User: The target is an AraC-type DNA-binding domain-containing protein from Cyanophyceae: MPKSPSLLDYHQGLEYDKLLPSPPLLLSQGHWRGLVLEHHDAPPWEIPEYCVSHHHIGLMLGPWHGEQWIDGRRHSEMAPTGSLCMIPAGVPFASRWQNRSQAIVLALDPSLLGTVVHEAVGCDRIELNFCWLHDGDPFISQILHLLKSDTESGHPIGPLYGDSLATALIVHLLKQYVTQPPLLPVYTGGIPRYRLIPVLEYIDAHLQHSISLQDLADIAGMSQYYFCRMFRQTMGIAPFQYVRQKRIEKAKKLLEQPHLSILEVGLQCGFISPSHFTRQFHQTVGVTPKAYRNTFLP
The starting design is a 78-residue minibinder: MKKSSIIEKILQFLEELVLFSDNEDFALAVLQLLGKSPSEGMSDDDAEDAFMKILDEFEDDDGDNDDIFFEFRSFLYS

Computed backbone of the complex, before any changes:
């Protein structure tokens, strides 16, 4: 059939009506920042080779069998209900299917990253490979169903709902399915000492105050995600588990002072509430703060 | 001024939850709660109670953890 991909460039999602005399029936369509979601009811058909600017993630709502051509390579597929298909942007794609099937199809801009995600992982683009996941991915499937339902209900909670779910999906894809890892330094032996010591000193100096992952990662000169991974590799525990342990150590010392209330001790150690302090202290020490203090009273 | 609902706070934190949590069952439970609130007409108090049950279950079940639970509790009361 065609020897080269279509010249059409799909920046706004799935434009099948430009490719087919009888396109799939579009049941609903939703838009979020750089994402288009469509619910399709597709009779048996053939789509000639084309190329799109967006990644496609398809959730099959019924069995799907047919053939796909990815960069000219033929793939025959018998996909059960609940399967996911991922089709990378910028790759010539053709398909032919033999049965009527419904699908939720997401078109994803490869360059769409939120500011927090960009700073946390240090990458500018999402790069995916072609694949079928016959067992699906419950997280992806749940988000796609939620976005579809939100569209069909007219966005009853407002735009935050869909935008937050879309961002969560992007983060999940980056963690599980990207083909190109972030271009960041990798310390195979964990966080080096010259980066670690300033972090530990900062924690000790700020125990009674709010400590954020961004603050710690900035001191280490790393992204937040990379910092957490390297800190855990070096210290054996996560950064906020370390902070919690240091706060409990401080609390034990303050509980020996009879003039400080249990409430005051918790606050001076940076715990957000008395109930949180009591629970964390008991989990770490084995007794409540009050019981611990009583071991020092006459 | 108007306080954010528990659902709005969960949504605002969702990106960090997914990015930093290693517990996919917790993240999925949160998504399932988000799906029930609009369709079931849950009050903000009922949604808060349901969410606090999810937090308690996964804090107890996953003793390794989770800086994310600490961060979210701090965010919730900020």
């Amino acid at each position: 059939m065609p020897k080269s991909p279509s010249l059409l460039d799909y920046h706004q999602g799935l434009e099948y009506d430009k490719l087919l005399p009888s396109p799939p029936l579009l049941l609903s369509q939703g838009h979020w920042r750089g994402l288009v979601l469509e619910h399709h009811d597709a009779p048996p058909w053939e789509i000639p080779e084309y190329c799109v600017s967006h990644h496609h993630i398809g959730l099959m709502l019924g069995p799907w069998h047919g053939e796909q051509w990815i960069d000219g390579r033929r793939h025959s597929e018998m996909a059960p209900t609940g399967s996911l298909c991922m089709i990378p942007a910028g790759v010539p794609f053709a398909s032919r299917w033999q049965n009527r099937s419904q699908a939720i199809v997401l078109a994803l801009d490869p360059s769409l990253l939120g500011t927090v995600v960009h700073e946390a992982v240090g990458c500018d683009r999402i790069e995916l490979n072609f694949c079928w996941l016959h067992d699906g991915d419950p997280f992806i499937s749940q988000i796609l169903h939620l976005l579809k339902s939100d569209t069909e209900s007219g966005h009853p909670i407002g735009p935050l709902y869909g935008d937050s779910l879309a961002t969560a999906l992007i983060v999940h894809l980056l963690k599980q399915y990207v083909t190109q890892p972030p271009l960041l330094p990798v310390y195979t032996g964990g966080i080096p000492r010259y980066r670690l010591i300033p972090v530990l000193e900062y924690i000790d100096a700020h125990l009674q105050h709010s400590i954020s992952l961004q603050d710690l990662a900035d001191i280490a000169g790393m992204s937040q995600y990379y910092f957490c991974r390297m800190f855990r590799q070096t210290m054996g525990i996560a950064p906020f588990q370390y902070v919690r342990q240091k706060r409990i150590e401080k609390a034990k010392k303050l509980l020996e002072q009879p003039h400080l209330s249990i409430l005051e001790v918790g606050l001076q150690c940076g715990f957000i509430s008395p109930s949180h302090f009591t629970r964390q202290f008991h989990q770490t020490v084995g007794v409540t703060p009050k019981a611990y203090r009583n071991t020092f009273l006459p | 001024m108007k306080k954010s609902s528990i659902i709005e706070k969960i949504l605002q934190f969702l990106e960090e939850l997914v990015l930093f949590s290693d517990n996919e069952d917790f993240a999925l439970a949160v998504l399932q709660l988000l799906g029930k609130s609009p369709s079931e007409g849950m009050s903000d108090d009922d949604a808060e109670d349901a969410f606090m049950k999810i937090l308690d279950e996964f804090e107890d079940d996953d003793g390794d953890n989770d800086d994310i639970f600490f961060e979210f509790r701090s965010f919730l009361y900020s």
How does it sit?

Reply: Helices 1 and 2 cover a largely hydrophobic target surface including Phe139, Leu160, Tyr161 and Val171, while helix 4 reaches Phe240 and His276. Residues mentioned with numbers above 78 are the target's, the rest the binder's. All structures and effects are computed, not measured. Each step mutates the template, the best design so far.

User: The first step puts valine in place of Leu28, tryptophan in place of Leu34 and leucine in place of Phe70. The originals touch Pro138 and Gln142, Tyr161, and Phe240, respectively. Does this affect binding?

Reply: Yes, it is predicted to weaken it, so the template stays. Val28 meets Phe139 and Gln142, Leu70 meets Arg244, and Trp34 spreads over Ile157, Leu160, Tyr161 and Ser164. The pose shifts and Leu11 loses its hydrogen bond to Ser164. The bulky indole may crowd helix 1, though no mutation is isolated.

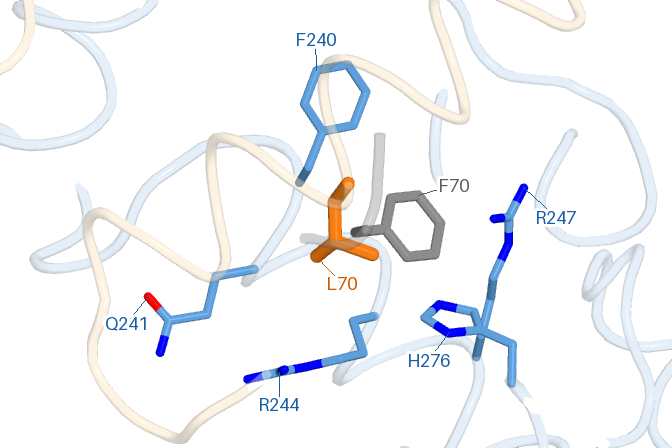
Leucine (orange) in place of Phe70 (gray), with target residues including Phe240 and Arg244 in blue. Only one of the repeated predictions is pictured each time, with dashes for its possible hydrogen bonds; the text follows the consensus of the predictions, so the two can differ.

User: Glu15, in helix 1, rests against Val116 and Thr167. Does proline in its place improve or spoil binding?

Reply: It is predicted to improve it, and becomes the template. Pro15 keeps only Thr167, and the pose shifts. Proline usually strains helices, but a compact, uncharged ring may suit this spot better than a carboxylate.

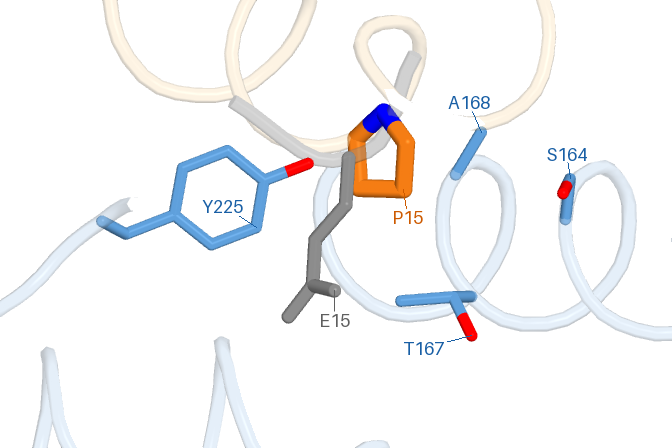
Proline in place of Glu15, near target Thr167 and Tyr225.

User: Pro38, in helix 2, grazes Ile157 and Tyr161. Indicate whether valine in its place raises, lowers or preserves binding.

Reply: It raises predicted binding and is kept. Val38 sits against both residues, and as the pose shifts Gln32 reaches Gln142. The branched side chain probably fills this hydrophobic patch better.

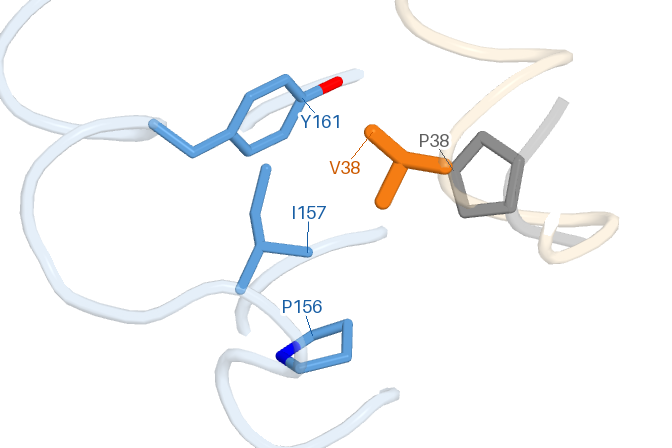
Valine in place of Pro38, beside target Ile157 and Tyr161.

User: Ser74, in helix 4, has no consistent partner. What's glutamate in its place likely to do?

Reply: Likely nothing, by the prediction, so serine stays. Glu74 forms a salt bridge with Arg247, which perhaps only repays the cost of shedding water.

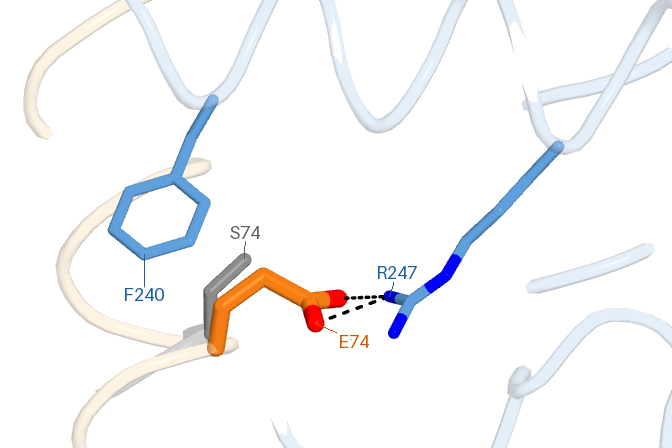
Glutamate in place of Ser74, with target Phe240 and Arg247.

User: Take valine in place of Leu28, alanine in place of Asp60 and methionine in place of Phe75. Only Leu28 has steady contacts, with Pro138 and Gln142. How does this fare?

Reply: It fares better in the model, and all three enter the template. Val28 lies on Pro138 and Phe139, while Ala60 and Met75 have no steady partners. Asp67 gains a salt bridge with Arg232, and Phe70 reaches Arg244. The binder may settle more snugly, but the credit can't be divided.

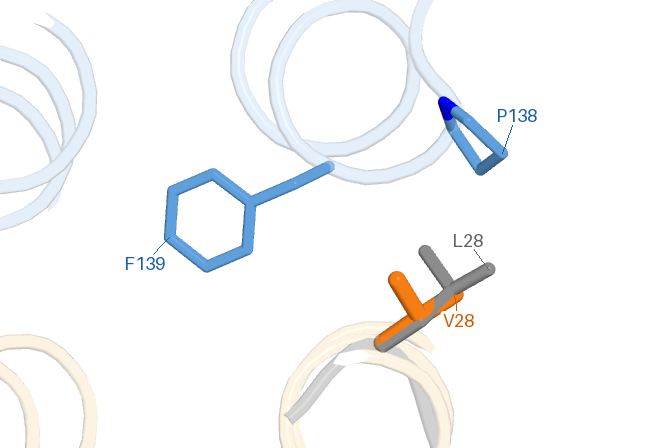
Valine in place of Leu28, beside target Pro138 and Phe139.

User: Tyr77, in helix 4, touches Ile272 and hydrogen-bonds through backbone to Ser210. Does leucine in its place lose or gain affinity?

Reply: Neither is predicted, so tyrosine stays. Leu77 touches His276 instead, suggesting the aromatic ring is dispensable.

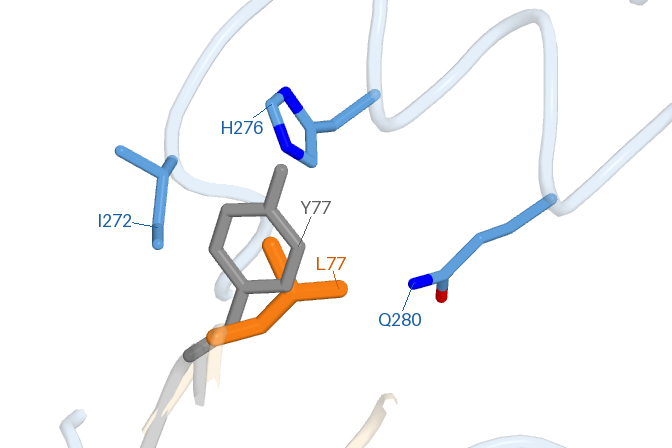
Leucine in place of Tyr77, with target Ile272 and His276.

User: Phe70, in helix 4, now lies against Phe240, Val243 and Arg244. Does tryptophan in its place do anything to binding?

Reply: Not really, it is modelled as neutral and isn't kept. Trp70 trades those partners for Arg247, so the larger ring apparently finds no better seat.

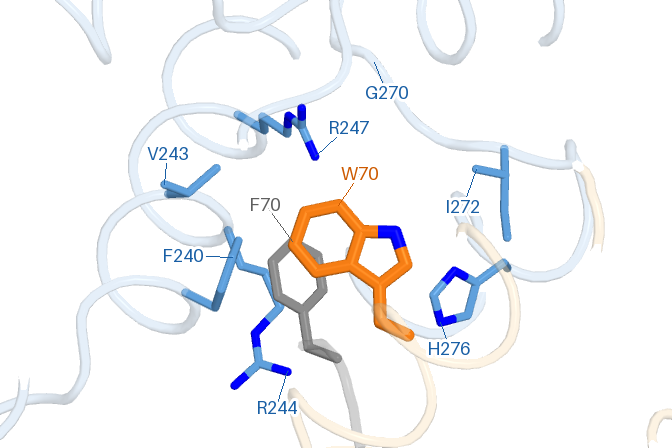
Tryptophan in place of Phe70, near target Phe240 and Arg247.

User: Does methionine in place of Phe70, with those same three neighbours, improve or spoil binding?

Reply: It is expected to do neither, and the template stands. Met70 moves to Gln241 while Met75 picks up Phe240, possibly compensating.

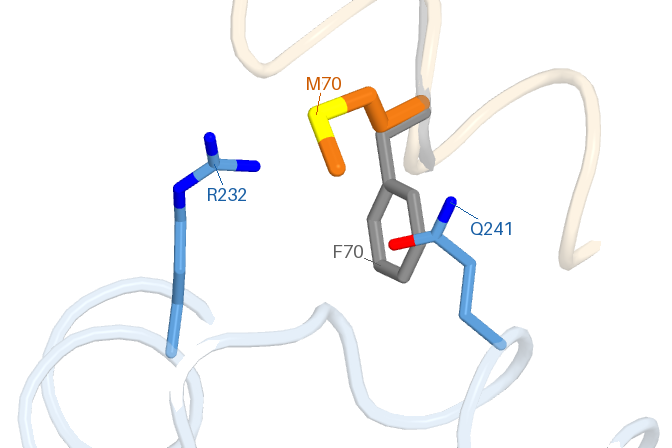
Methionine in place of Phe70, with target Arg232 and Gln241.

User: Back to Tyr77 and its partners Ser210 and Ile272. Does histidine in its place raise, lower or preserve binding?

Reply: It preserves predicted binding and isn't adopted. His77 holds no steady contact, which suggests this position contributes little.

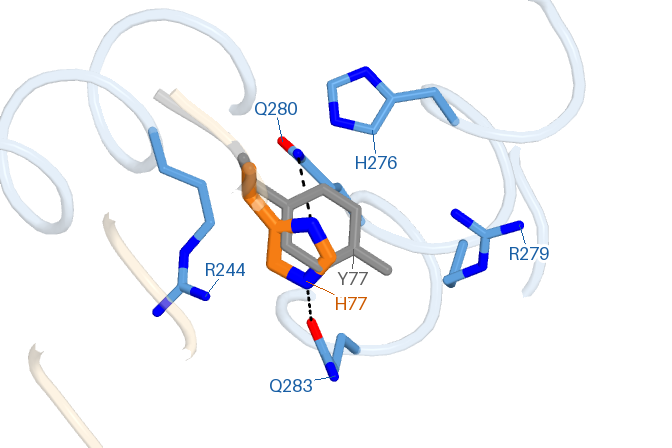
Histidine in place of Tyr77, near target His276 and Gln280.

User: Consider phenylalanine in place of Leu19, aspartate in place of Ile68 and asparagine in place of Ser78. Leu19 touches Val171, Leu184 and Tyr225, with a backbone hydrogen bond to Lys175. Ile68 has no steady partner, and Ser78 touches Ser212. What's the likely effect?

Reply: Predicted binding diminishes, so none is kept. Phe19 retains those contacts and adds Val121, Asp68 has no steady partner, and Asn78 only brushes Ser210 through Leu213. Leu34 loses Tyr161. The contacts offer no clear cause, though a charge at 68 might unsettle the binder's fold.

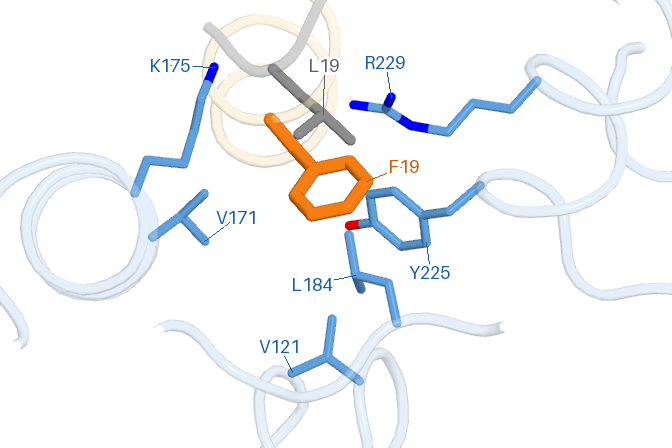
Phenylalanine in place of Leu19, among target Val121, Val171, Leu184 and Tyr225.

User: How does leucine in place of Phe70 fare alone, where the ring meets Phe240, Val243 and Arg244?

Reply: About equally in the model, so the template is unchanged. Leu70 touches Gln241. With valine at 28 also part of an improvement, Trp34 becomes the likeliest cause of the first step's loss, although the template differed then.

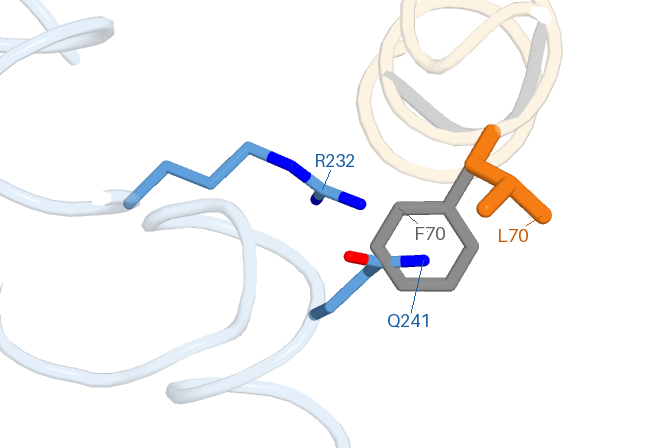
Leucine in place of Phe70, with target Arg232 and Gln241.

User: Now take glutamate in place of Gln12, phenylalanine in place of Leu19 and glutamine in place of Glu24. Gln12 has no steady partner, Leu19 sits as before, and Glu24 skims His172 and Gln176. Is affinity lost or gained?

Reply: Neither is predicted, and none carries forward. Glu12 stays free, Phe19 keeps just Val171 and Lys175, and Gln24 hydrogen-bonds to Asp137, while the Asp67 salt bridge disappears. Phenylalanine may thus be tolerable at 19, pointing the earlier loss toward Asp68 or Asn78, unless effects cancel here.

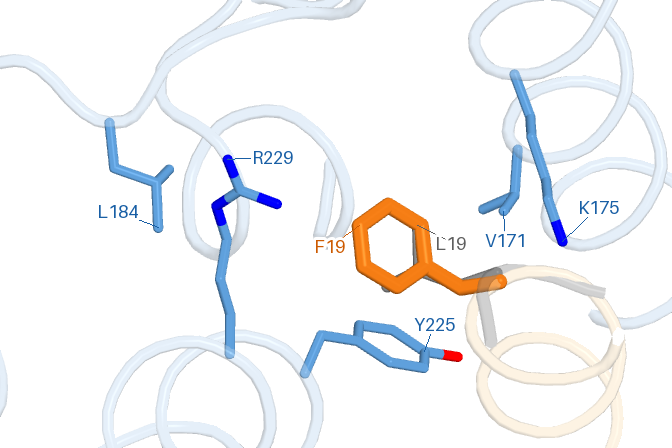
Phenylalanine in place of Leu19, near target Val171 and Lys175.

User: Does aspartate in place of Phe70, by Phe240, Val243 and Arg244, do anything to binding?

Reply: Not really, it is computed to be neutral, and phenylalanine stays. Asp70 forms a salt bridge with Arg244. With aromatic, aliphatic and acidic residues all comparable, this position seems permissive.

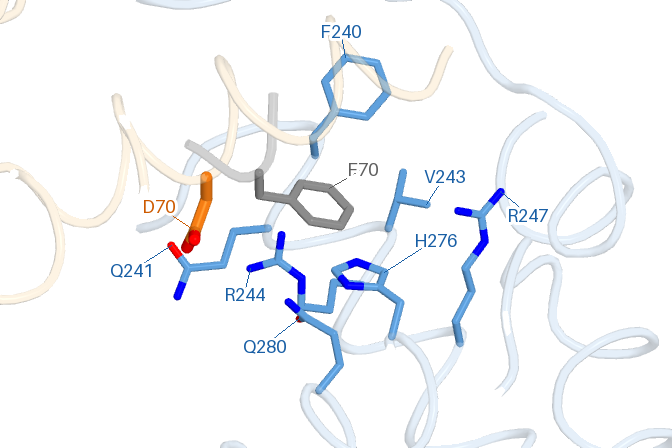
Aspartate in place of Phe70, with target Phe240 and Arg244.

User: Glu59, in helix 3, has a salt bridge with Arg279. Does glutamine in its place improve or spoil binding?

Reply: Neither, according to the prediction, so glutamate stays. Gln59 has no steady contact, implying that the bridge adds little.

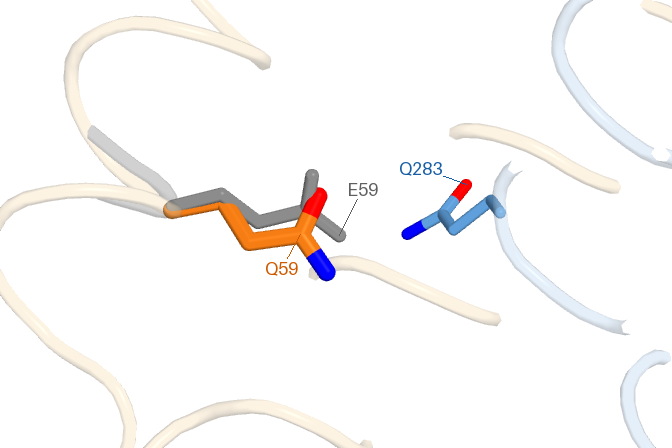
Glutamine in place of Glu59, with target Gln283.

User: Which design is best overall, and what does this target want?

Reply: The template carrying Pro15, Val28, Val38, Ala60 and Met75 is predicted to bind far better than the start, with a confidently modelled interface: MKKSSIIEKILQFLPELVLFSDNEDFAVAVLQLLGKSVSEGMSDDDAEDAFMKILDEFEADDGDNDDIFFEFRSMLYS

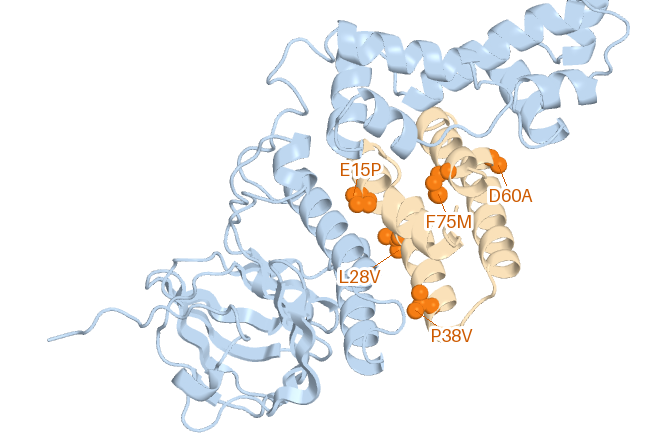
The final complex, target pale blue and binder pale orange, with mutated side chains as orange spheres.

The predictions favor small to medium nonpolar side chains on helices 1 and 2. The clearest cases are proline at 15 against Thr167 and valine at 38 against Ile157 and Tyr161, with valine at 28 on Phe139 supported only in combination. Leu11, Val18 and Leu31 also appear to carry this hydrophobic interface, though none is varied.

Positions 59, 70, 74 and 77 tolerate the replacements tried, and new salt bridges to Arg244 or Arg247 bring no predicted gain. Tryptophan at 34, aspartate at 68 and asparagine at 78 are best avoided, tentatively, since each appears only in a combination predicted to weaken binding.